# Mutating an antibody Fv against a TusE/DsrC/DsvC family protein

The target is a TusE/DsrC/DsvC family sulfur relay protein from Desulfobacter: MATLEFNGKTFEIDEDGFLLDYNMYNEEWVKYVQTQEGIDEMTDEHWKLVEVLQDYYEKNGIAPMVRVLSKLTKFKLKHIYELFPSGPGKGACKMAGLPKPTGCV

The starting Fv, numbered sequentially along each chain (H: marks heavy, L: marks light, and target residues have no prefix): VH: EVKLLESGGGLVQPGGSLKLSCAASGFDIDDYDMNWVRQAPGKGLEWIGEIRKGGTKINYTPSLKDKFIISRDNAKNTLYLQMIKVRSEDTALYYCVREGSDDYGLASWGQGTLVTVSA VL: QAVVTQESALTTSPGETVTLTCRSSTGTGMEDVLVNWVQEKPDHLFTGLIGGTDTRLPGVPARFSGSLIGDKAALTITGAQTEDEAIYFCALDLKKGTVFGGGTKLTVL

Modelled complex:
Amino acid sequence: MATLEFNGKTFEIDEDGFLLDYNMYNEEWVKYVQTQEGIDEMTDEHWKLVEVLQDYYEKNGIAPMVRVLSKLTKFKLKHIYELFPSGPGKGACKMAGLPKPTGCV
Amino acid sequence: EVKLLESGGGLVQPGGSLKLSCAASGFDIDDYDMNWVRQAPGKGLEWIGEIRKGGTKINYTPSLKDKFIISRDNAKNTLYLQMIKVRSEDTALYYCVREGSDDYGLASWGQGTLVTVSA
Amino acid sequence: QAVVTQESALTTSPGETVTLTCRSSTGTGMEDVLVNWVQEKPDHLFTGLIGGTDTRLPGVPARFSGSLIGDKAALTITGAQTEDEAIYFCALDLKKGTVFGGGTKLTVL
Repeated sequence: MATLEFNGKTFEIDEDGFLLDYNMYNEEWVKYVQTQEGIDEMTDEHWKLVEVLQDYYEKNGIAPMVRVLSKLTKFKLKHIYELFPSGPGKGACKMAGLPKPTGCV
Repeated sequence: EVKLLESGGGLVQPGGSLKLSCAASGFDIDDYDMNWVRQAPGKGLEWIGEIRKGGTKINYTPSLKDKFIISRDNAKNTLYLQMIKVRSEDTALYYCVREGSDDYGLASWGQGTLVTVSA
Repeated sequence: QAVVTQESALTTSPGETVTLTCRSSTGTGMEDVLVNWVQEKPDHLFTGLIGGTDTRLPGVPARFSGSLIGDKAALTITGAQTEDEAIYFCALDLKKGTVFGGGTKLTVL
């Protein structure tokens, strides 16, 4: 249980840096994770990953498995790693504001 | 209708270089992820790499990335594989493979072109 | 690099159902990767069968299906035919690229 401050915003995070409360997701959270991932500019493909993850989580209460995420986005695993160097779990799910996934890597 | 024709194989000495071609017809190669795969005599398949549709990214099997250069010429509808400092273990049939856009399948294969590395 | 393991050989008869399997040595669950299936007929005639683990490619006969069974990916041929005698490769779409299995020689007697 930790607290993160970024650009005047306070976030409650777990020990792996995931949001404890999905409803705390905002533009500053995206900028923070963008900085941690080393993403120079968010592209339509980055946003497609984030938005698909959020929609799935809101409907199902959990993050999708990687195979499901790949089918929904039309992105293979290597492409997801190009977009988010920490991968679908520690990169994309984290940016999307999801809790630490048990199945995502 | 979809056809892939590899060419440019042949006998090459160790340390030499060779450029393979894959002429595509029935589709525009810029619209598909294109792959190179090889099969050494009596061996299984080895993925060499891909060039992503739109030419935006090229990926290689990590152990092979210094041995090969993938490129394409959209005006000629042709995919290329440049082989660098070839060794005897590079003797293989080399295949051009088109990937499906919605199913990720390795759907369409050429007949292959044989590269023989011999002193 | 991950090692992808398949049965080296299987034998079946016309009309029987046969299942070929594919697993990774790294402990990566098959639900976490995309698995492709490819058929090789003589001489070096390759055709894709399954993409995305369970999606039959266009023109592939309905007797071919892809699935997950336990910790393995599976290609099932329901009602095998003599022309199905071939070598079958699985391929995993992994972080660092695609890795093929060693192939399964299917004999139909």

All structures and binding outcomes here are computed, and none has been checked by experiment.

Variant 1. As for L:L34K with L:T55H, the binder is predicted to bind far worse than the starting design, which remains the incumbent. L:Leu34, in CDR-L1, rests against Arg67, Ser70 and Lys76, while L:Thr55, in CDR-L2, only grazes Lys71. The variant has no reliable modelled placement, so there are no new contacts to read. Putting a lysine among positive side chains plausibly causes repulsion, though the histidine may also contribute.

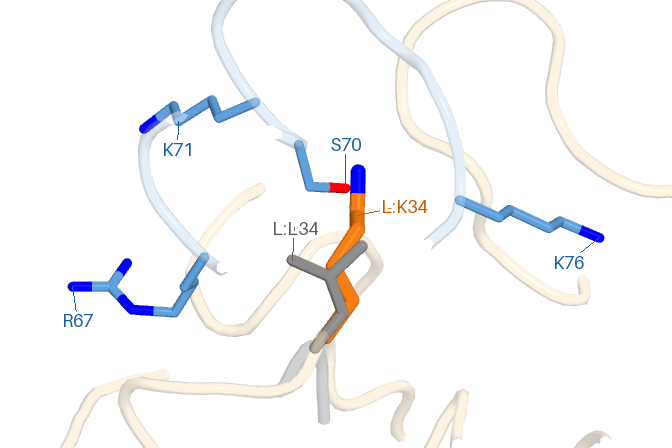
L:L34K is shown with Arg67, Ser70, Lys71 and Lys76, with the old side chain gray, the new one orange and the target's residues blue. In every panel, a dashed line is a polar contact in that particular model; a bond that most other predictions lack is treated as absent in the text.

Variant 2. With L:D32N and L:T98D in place, the binder is predicted to outperform the incumbent. L:Asp32, in CDR-L1, only skims Met65, Val66, Arg67 and Gly103, whereas the asparagine hydrogen-bonds to the Gly103 backbone and lies against Val105. In CDR-L3, the aspartate at L:98 turns a glancing contact with Lys78 into a salt bridge. L:Val33 and L:Asp93 also settle against Leu77, although the L:Gly52 backbone loses its hydrogen bond to Lys71. Either mutation could account for the gain, and both are carried forward.

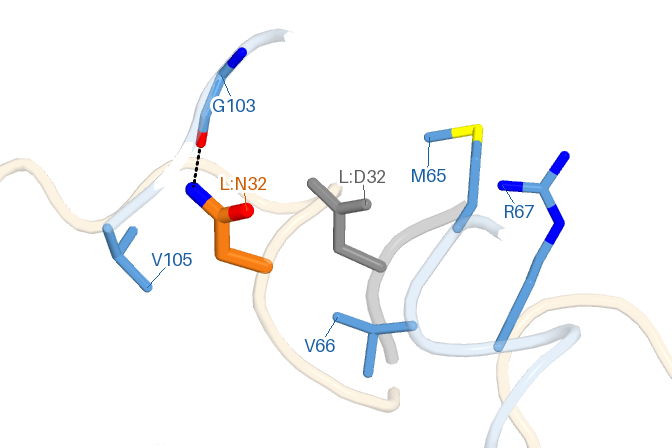
L:D32N is shown with Met65, Val66, Arg67, Gly103 and Val105.

Variant 3. L:L34Y with L:T55S is likely a large setback. In the incumbent, L:Leu34 nestles among Val66, Arg67, Ser70 and Lys76, and L:Thr55 remains marginal to Lys71. The mutated complex cannot be modelled with confidence. Tyrosine is much bulkier than leucine and may be hard to accommodate here, but without a structure that is a guess, and the serine cannot be cleared. Both mutations are dropped.

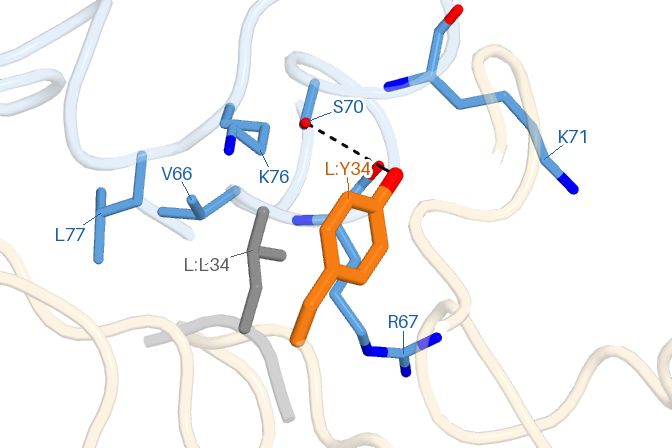
L:L34Y is shown with Val66, Arg67, Ser70, Lys71, Lys76 and Leu77.

Variant 4. Next is L:N32E alone, and the predicted outcome is a gain of affinity. The asparagine's hydrogen bond to Gly103 and its contact with Val105 give way to a glutamate lying against Cys104, in the target's C-terminal loop. No salt bridge appears, so extra reach may matter more than a specific charge pairing. Because the mutation comes alone, it earns the credit, even though it gives up a hydrogen bond. This variant becomes the incumbent.

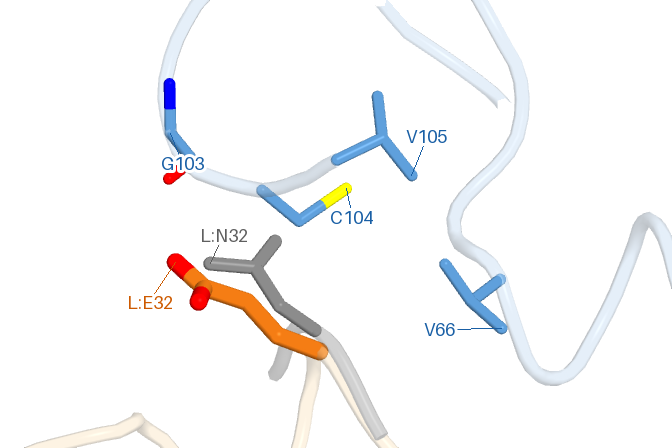
L:N32E is shown with Val66, Gly103, Cys104 and Val105.

Variant 5. As for H:E99Y, the binder ends up with weaker predicted binding. H:Glu99, in CDR-H3, forms a salt bridge with Lys76, a loop residue of the target. Tyrosine still touches that lysine but cannot balance its charge. Nearby, H:Tyr104 trades contact with Phe75 for Lys71, H:Arg52 loses a hydrogen bond to His79, and L:Thr55 gains one to Lys71. The simplest inference is that Lys76 needs an acidic partner more than an aromatic surface, and the glutamate stays.

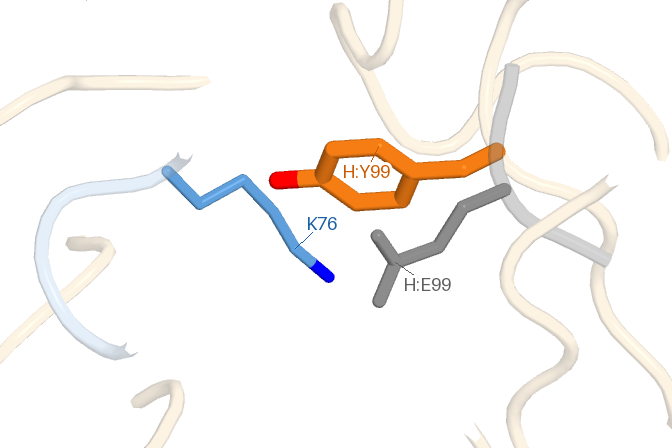
H:E99Y is shown with Lys76.

Variant 6. With H:R52V and H:Y104L in place, the binder is predicted to fall far below the incumbent. H:Arg52, in CDR-H2, forms a salt bridge with Glu82 and both touches and hydrogen-bonds to His79. H:Tyr104, in CDR-H3, lies along Lys74, Phe75 and Lys76 and hydrogen-bonds to the Lys74 backbone. Neither smaller replacement keeps a lasting contact, and light-chain packing on Val66 and Leu77 also suffers. Removing the arginine's positive charge from beside Lys76 apparently cannot offset these losses. Neither mutation is kept.

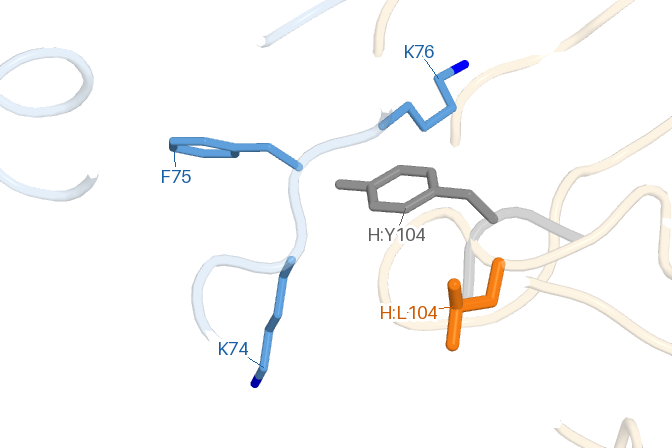
H:Y104L is shown with Lys74, Phe75 and Lys76.

Variant 7. H:E50D with L:E31D is likely a setback. Each mutation shortens an acid by one methylene. H:Glu50, in CDR-H2, pairs with Lys76 but sits near the like-charged Glu82, whereas the aspartate pairs with both Lys76 and Lys78. L:31, in CDR-L1, touches Met65 either way, and H:Arg52 gains a salt bridge with Glu45. These contacts look favorable and do not explain the result, a reminder that added salt bridges need not improve a design. Both glutamates stay.

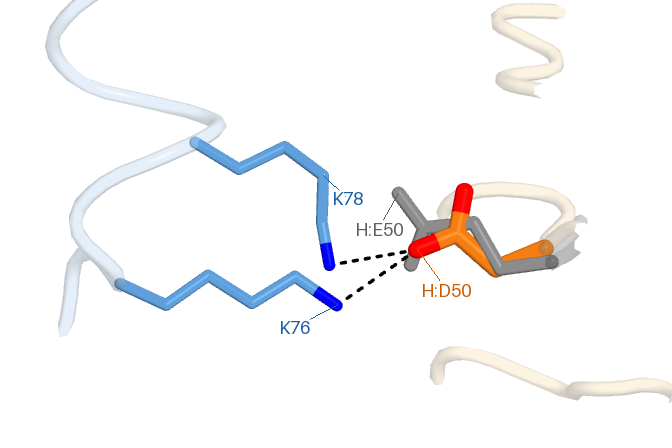
H:E50D is shown with Lys76 and Lys78.

Variant 8. For L:E32D with L:G97T, the predicted outcome is a loss of affinity. The shorter acid at L:32 leaves Cys104 and only brushes Val66, Leu77 and Val105. L:97, in CDR-L3, stays at the fringe of Lys78 as either glycine or threonine. Elsewhere, L:Leu34 loses contact with Lys76, L:Asp93 with Leu77, and H:Arg52 shifts from His79 to Lys76. The result fits the idea that L:32 needs glutamate's reach, though the threonine may share the blame. The incumbent stands.

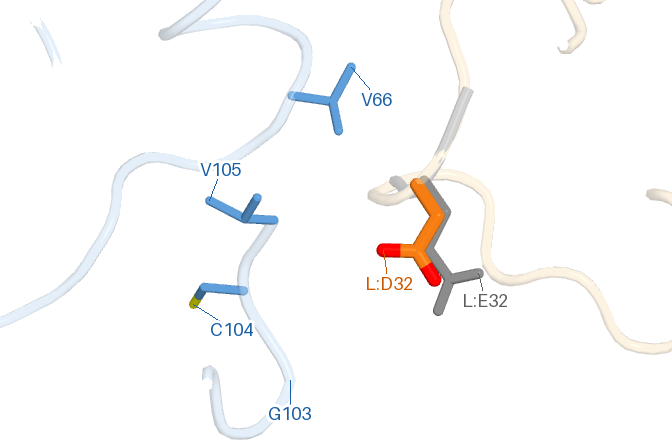
L:E32D is shown with Val66, Gly103, Cys104 and Val105.

Variant 9. As for H:Y104G with L:D54N, the binder is expected to bind worse. Glycine removes the ring that covers Lys74, Phe75 and Lys76, along with the hydrogen bond to the Lys74 backbone. L:Asp54, in CDR-L2, forms salt bridges with Arg67 and Lys71, which project from the same face of a target helix. Asparagine has a similar shape but no charge, and merely touches Arg67. Either loss could explain the decline, and both mutations are discarded.

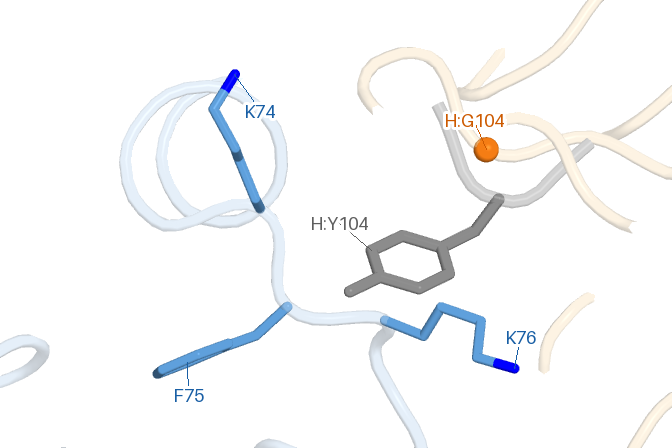
H:Y104G is shown with Lys74, Phe75 and Lys76.

Variant 10. With H:D28T in place, the binder matches the incumbent in predicted binding. This CDR-H1 position makes no lasting contact with the target as aspartate or as threonine. A new contact between L:Glu31 and Cys104 appears elsewhere, with no evident benefit. Charge this far from the interface seems to matter little, and the mutation is not carried forward.

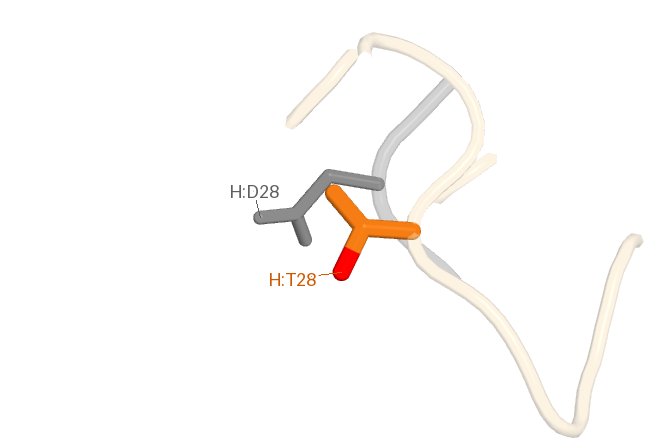
H:D28T is shown, with no target residue near enough to be drawn.

Variant 11. L:D93E with L:K96S is likely an improvement. L:Asp93, in CDR-L3, already hydrogen-bonds to the backbone of Leu77 and Lys78, touches Leu77 and forms a salt bridge with Lys78. Glutamate keeps all of this and also packs against Lys76 and Lys78. L:96 has no steady contact before or after, but serine removes a positive charge from a loop facing a basic surface. Fuller packing, reduced repulsion or both may outweigh the contacts lost between H:Arg52 and His79 and between L:Val33 and Leu77. Both mutations join the incumbent.

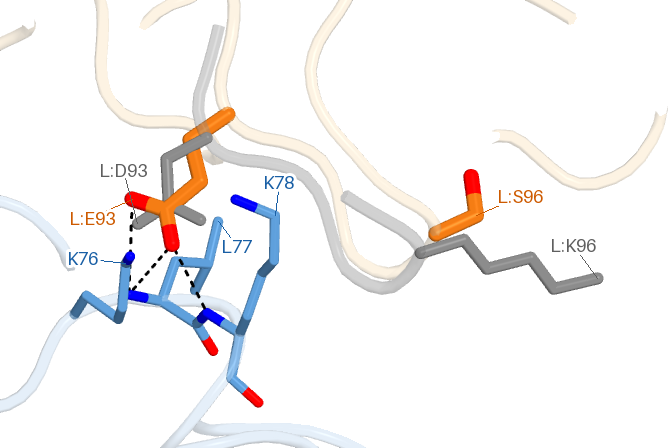
L:D93E and L:K96S are shown with Lys76, Leu77 and Lys78.

Variant 12. For L:T28I with L:G97H, the predicted outcome is a gain of affinity. L:28, in CDR-L1, stays clear of the target, and histidine at L:97 only grazes Lys78, as glycine does. L:Lys95 even loses a hydrogen bond to the Pro85 backbone. The contacts do not explain the gain, and an effect on the shape of the binder's loops is only a possibility. Both mutations are carried forward.

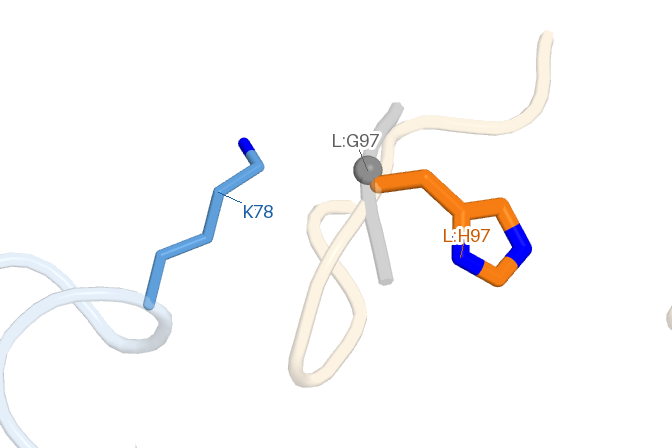
L:G97H is shown with Lys78.

Variant 13. As for L:G52A with L:K95T, the binder comes out worse in the prediction. L:52, in CDR-L2, remains at the edge of Arg67 and Lys71, and L:95, in CDR-L3, touches Tyr81 as either lysine or threonine. With the partners unchanged, the contacts offer no clear cause. A short, branched threonine may cover the aromatic ring less well than lysine's long aliphatic chain, but the alanine is not ruled out. Neither is adopted.

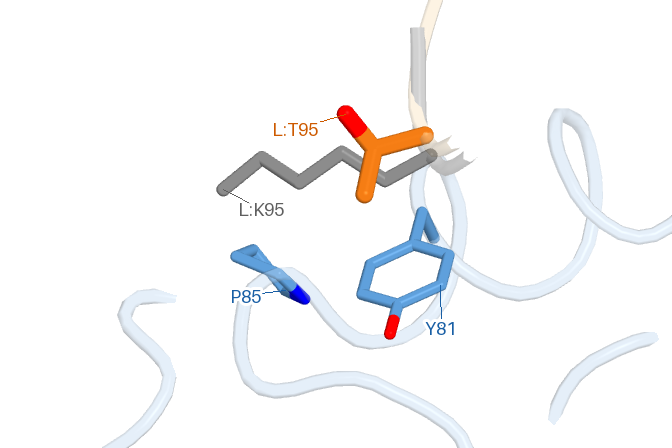
L:K95T is shown with Tyr81 and Pro85.

Variant 14. With L:T55D and L:S96D in place, predicted binding is level with the incumbent's. Aspartate at L:55 converts a marginal contact with Lys71 into a salt bridge, while L:96 only skims Lys78 before and after. Lys71 already pairs with L:Asp54, and a further ion pair at the rim may barely repay the cost of shedding water. More negative charge is not automatically helpful, and the incumbent is unchanged.

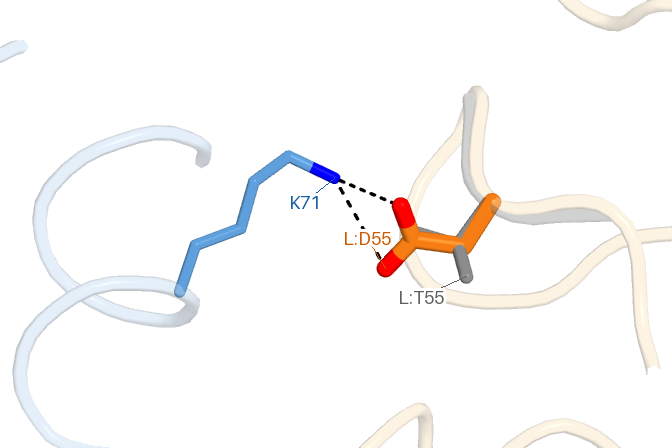
L:T55D is shown with Lys71.

Variant 15. L:L34Y with L:G52V is likely a setback. This time the tyrosine can be modelled: it keeps leucine's contacts with Val66, Arg67 and Leu77 and adds a hydrogen bond to the Leu77 backbone. Valine at L:52 moves into full contact with Arg67 and Lys71. L:Val33 regains Leu77, but L:Glu93 loses its packing on Lys76. The added bulk may disturb the fit of CDR-L3, although neither mutation can be blamed alone. Both are dropped.

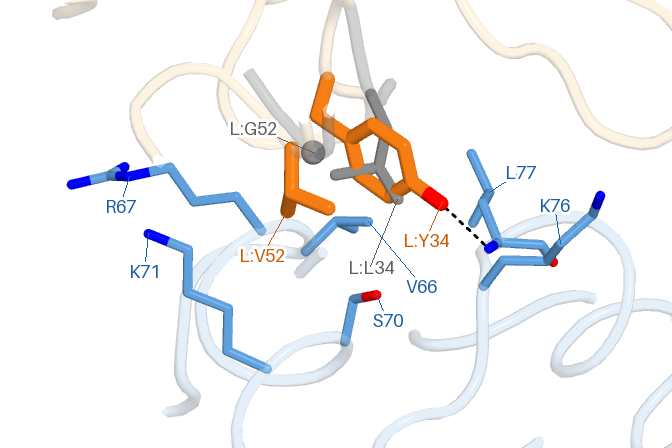
L:L34Y and L:G52V are shown with Val66, Arg67, Ser70, Lys71, Lys76 and Leu77.

Variant 16. For H:K57H with L:G52Q, the prediction is essentially no change in affinity. H:57, in CDR-H2, rests against Glu82 as either lysine or histidine, with no salt bridge to lose. Glutamine at L:52 hydrogen-bonds to Ser70 and lies against Lys71, where glycine hardly reaches the target. There is evidently room for a flexible polar side chain here, so size alone cannot explain the results with alanine and valine. With no net benefit, the incumbent stays.

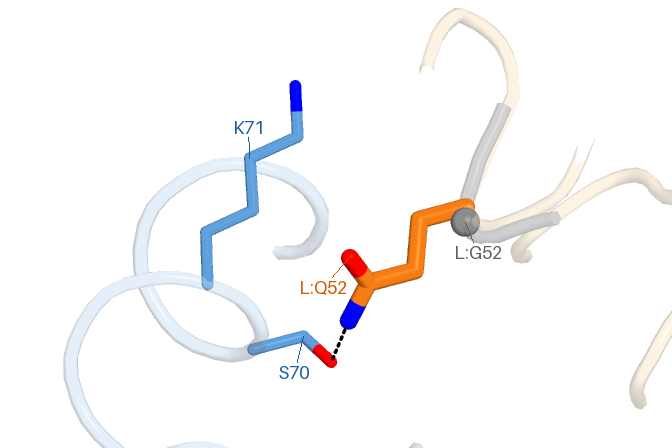
L:G52Q is shown with Ser70 and Lys71.

Variant 17. As for L:L34I with L:D54E, the binder is expected to bind about as well as before. Isoleucine keeps the contacts with Val66 and Arg67 but loses Leu77. Glutamate at L:54 gives up the salt bridge with Lys71, while keeping the one with Arg67 and packing against that residue. Both mutations preserve the chemical character of their positions, which probably explains why the pair is tolerated. Neither is carried forward.

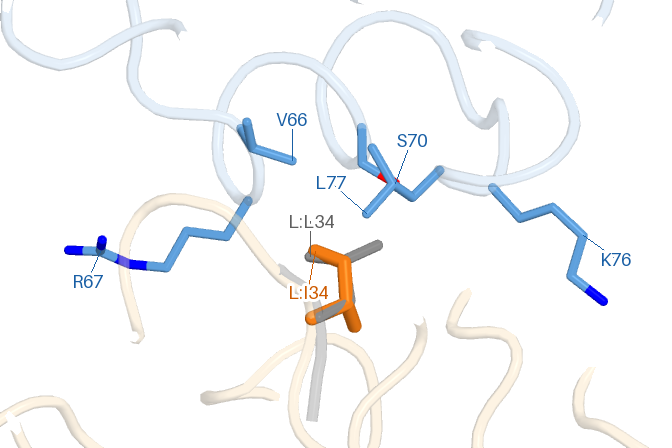
L:L34I is shown with Val66, Arg67, Ser70, Lys76 and Leu77.

Variant 18. With H:Y104W and L:S96P in place, the binder is predicted to underperform the incumbent by a wide margin. Tryptophan still covers Lys74, Phe75 and Lys76 and extends to Ser70, but the hydrogen bond to the Lys74 backbone is gone. Proline at L:96 grazes Lys78 as serine does, and L:Leu34 regains Lys76. The missing hydrogen bond may matter, and proline could also strain CDR-L3 by restricting its backbone. Both mutations are rejected.

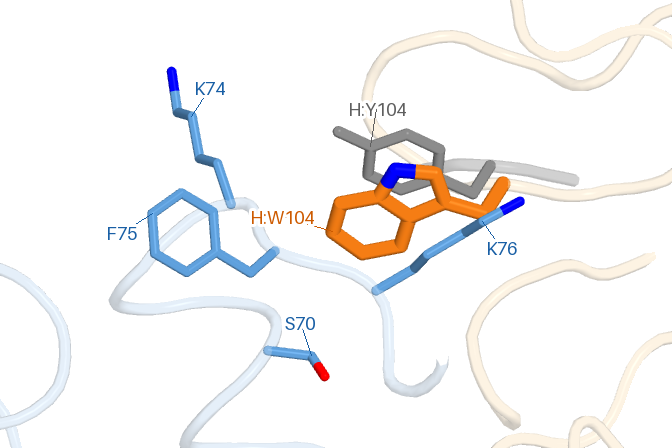
H:Y104W is shown with Ser70, Lys74, Phe75 and Lys76.

The best design overall is variant 12, which is predicted to bind far better than the start and has a confidently modelled interface. It carries L:T28I, L:D32E, L:D93E, L:K96S, L:G97H and L:T98D, with the heavy chain unchanged.

Its sequence is: VH: EVKLLESGGGLVQPGGSLKLSCAASGFDIDDYDMNWVRQAPGKGLEWIGEIRKGGTKINYTPSLKDKFIISRDNAKNTLYLQMIKVRSEDTALYYCVREGSDDYGLASWGQGTLVTVSA VL: QAVVTQESALTTSPGETVTLTCRSSTGIGMEEVLVNWVQEKPDHLFTGLIGGTDTRLPGVPARFSGSLIGDKAALTITGAQTEDEAIYFCALELKSHDVFGGGTKLTVL

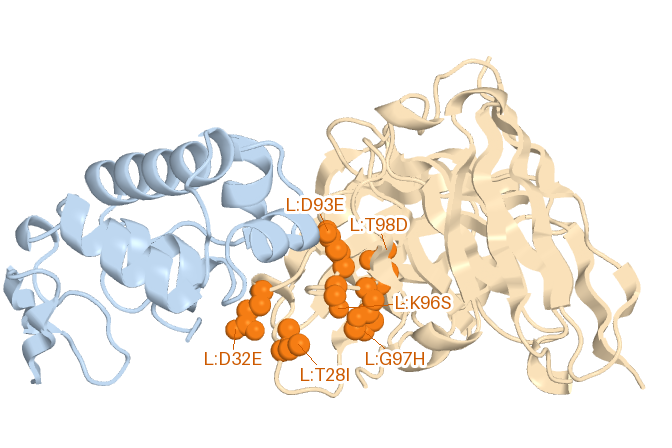
The whole final complex is shown with the target pale blue, the binder pale orange and the side chains that differ from the start as orange spheres.

What the predictions favor against this target is a set of well-placed acids facing its basic residues. Lys76 pairs with H:Asp33, H:Glu50 and H:Glu99, Lys78 with L:Glu93 and L:Asp98, and Arg67 and Lys71 with L:Asp54. Length appears to count as well as charge. Glutamate is favored at L:32, near the target's C-terminus, and the best design also has it at L:93, where it reaches the backbone of Leu77 and Lys78. The acidic Glu82 takes the opposite charge, supplied by H:Arg52.

Around those charges, the predictions favor tyrosine at H:104, against the loop from Lys74 to Lys76, and a medium-sized aliphatic side chain at L:34, against Val66 and Arg67. They argue against trading the acid at H:99 for tyrosine, placing lysine or tyrosine at L:34, or replacing H:Tyr104, although the last two lessons rest on paired mutations. Extra acids at the rim bring no predicted benefit, and a new hydrogen bond or salt bridge does not by itself signal a better design.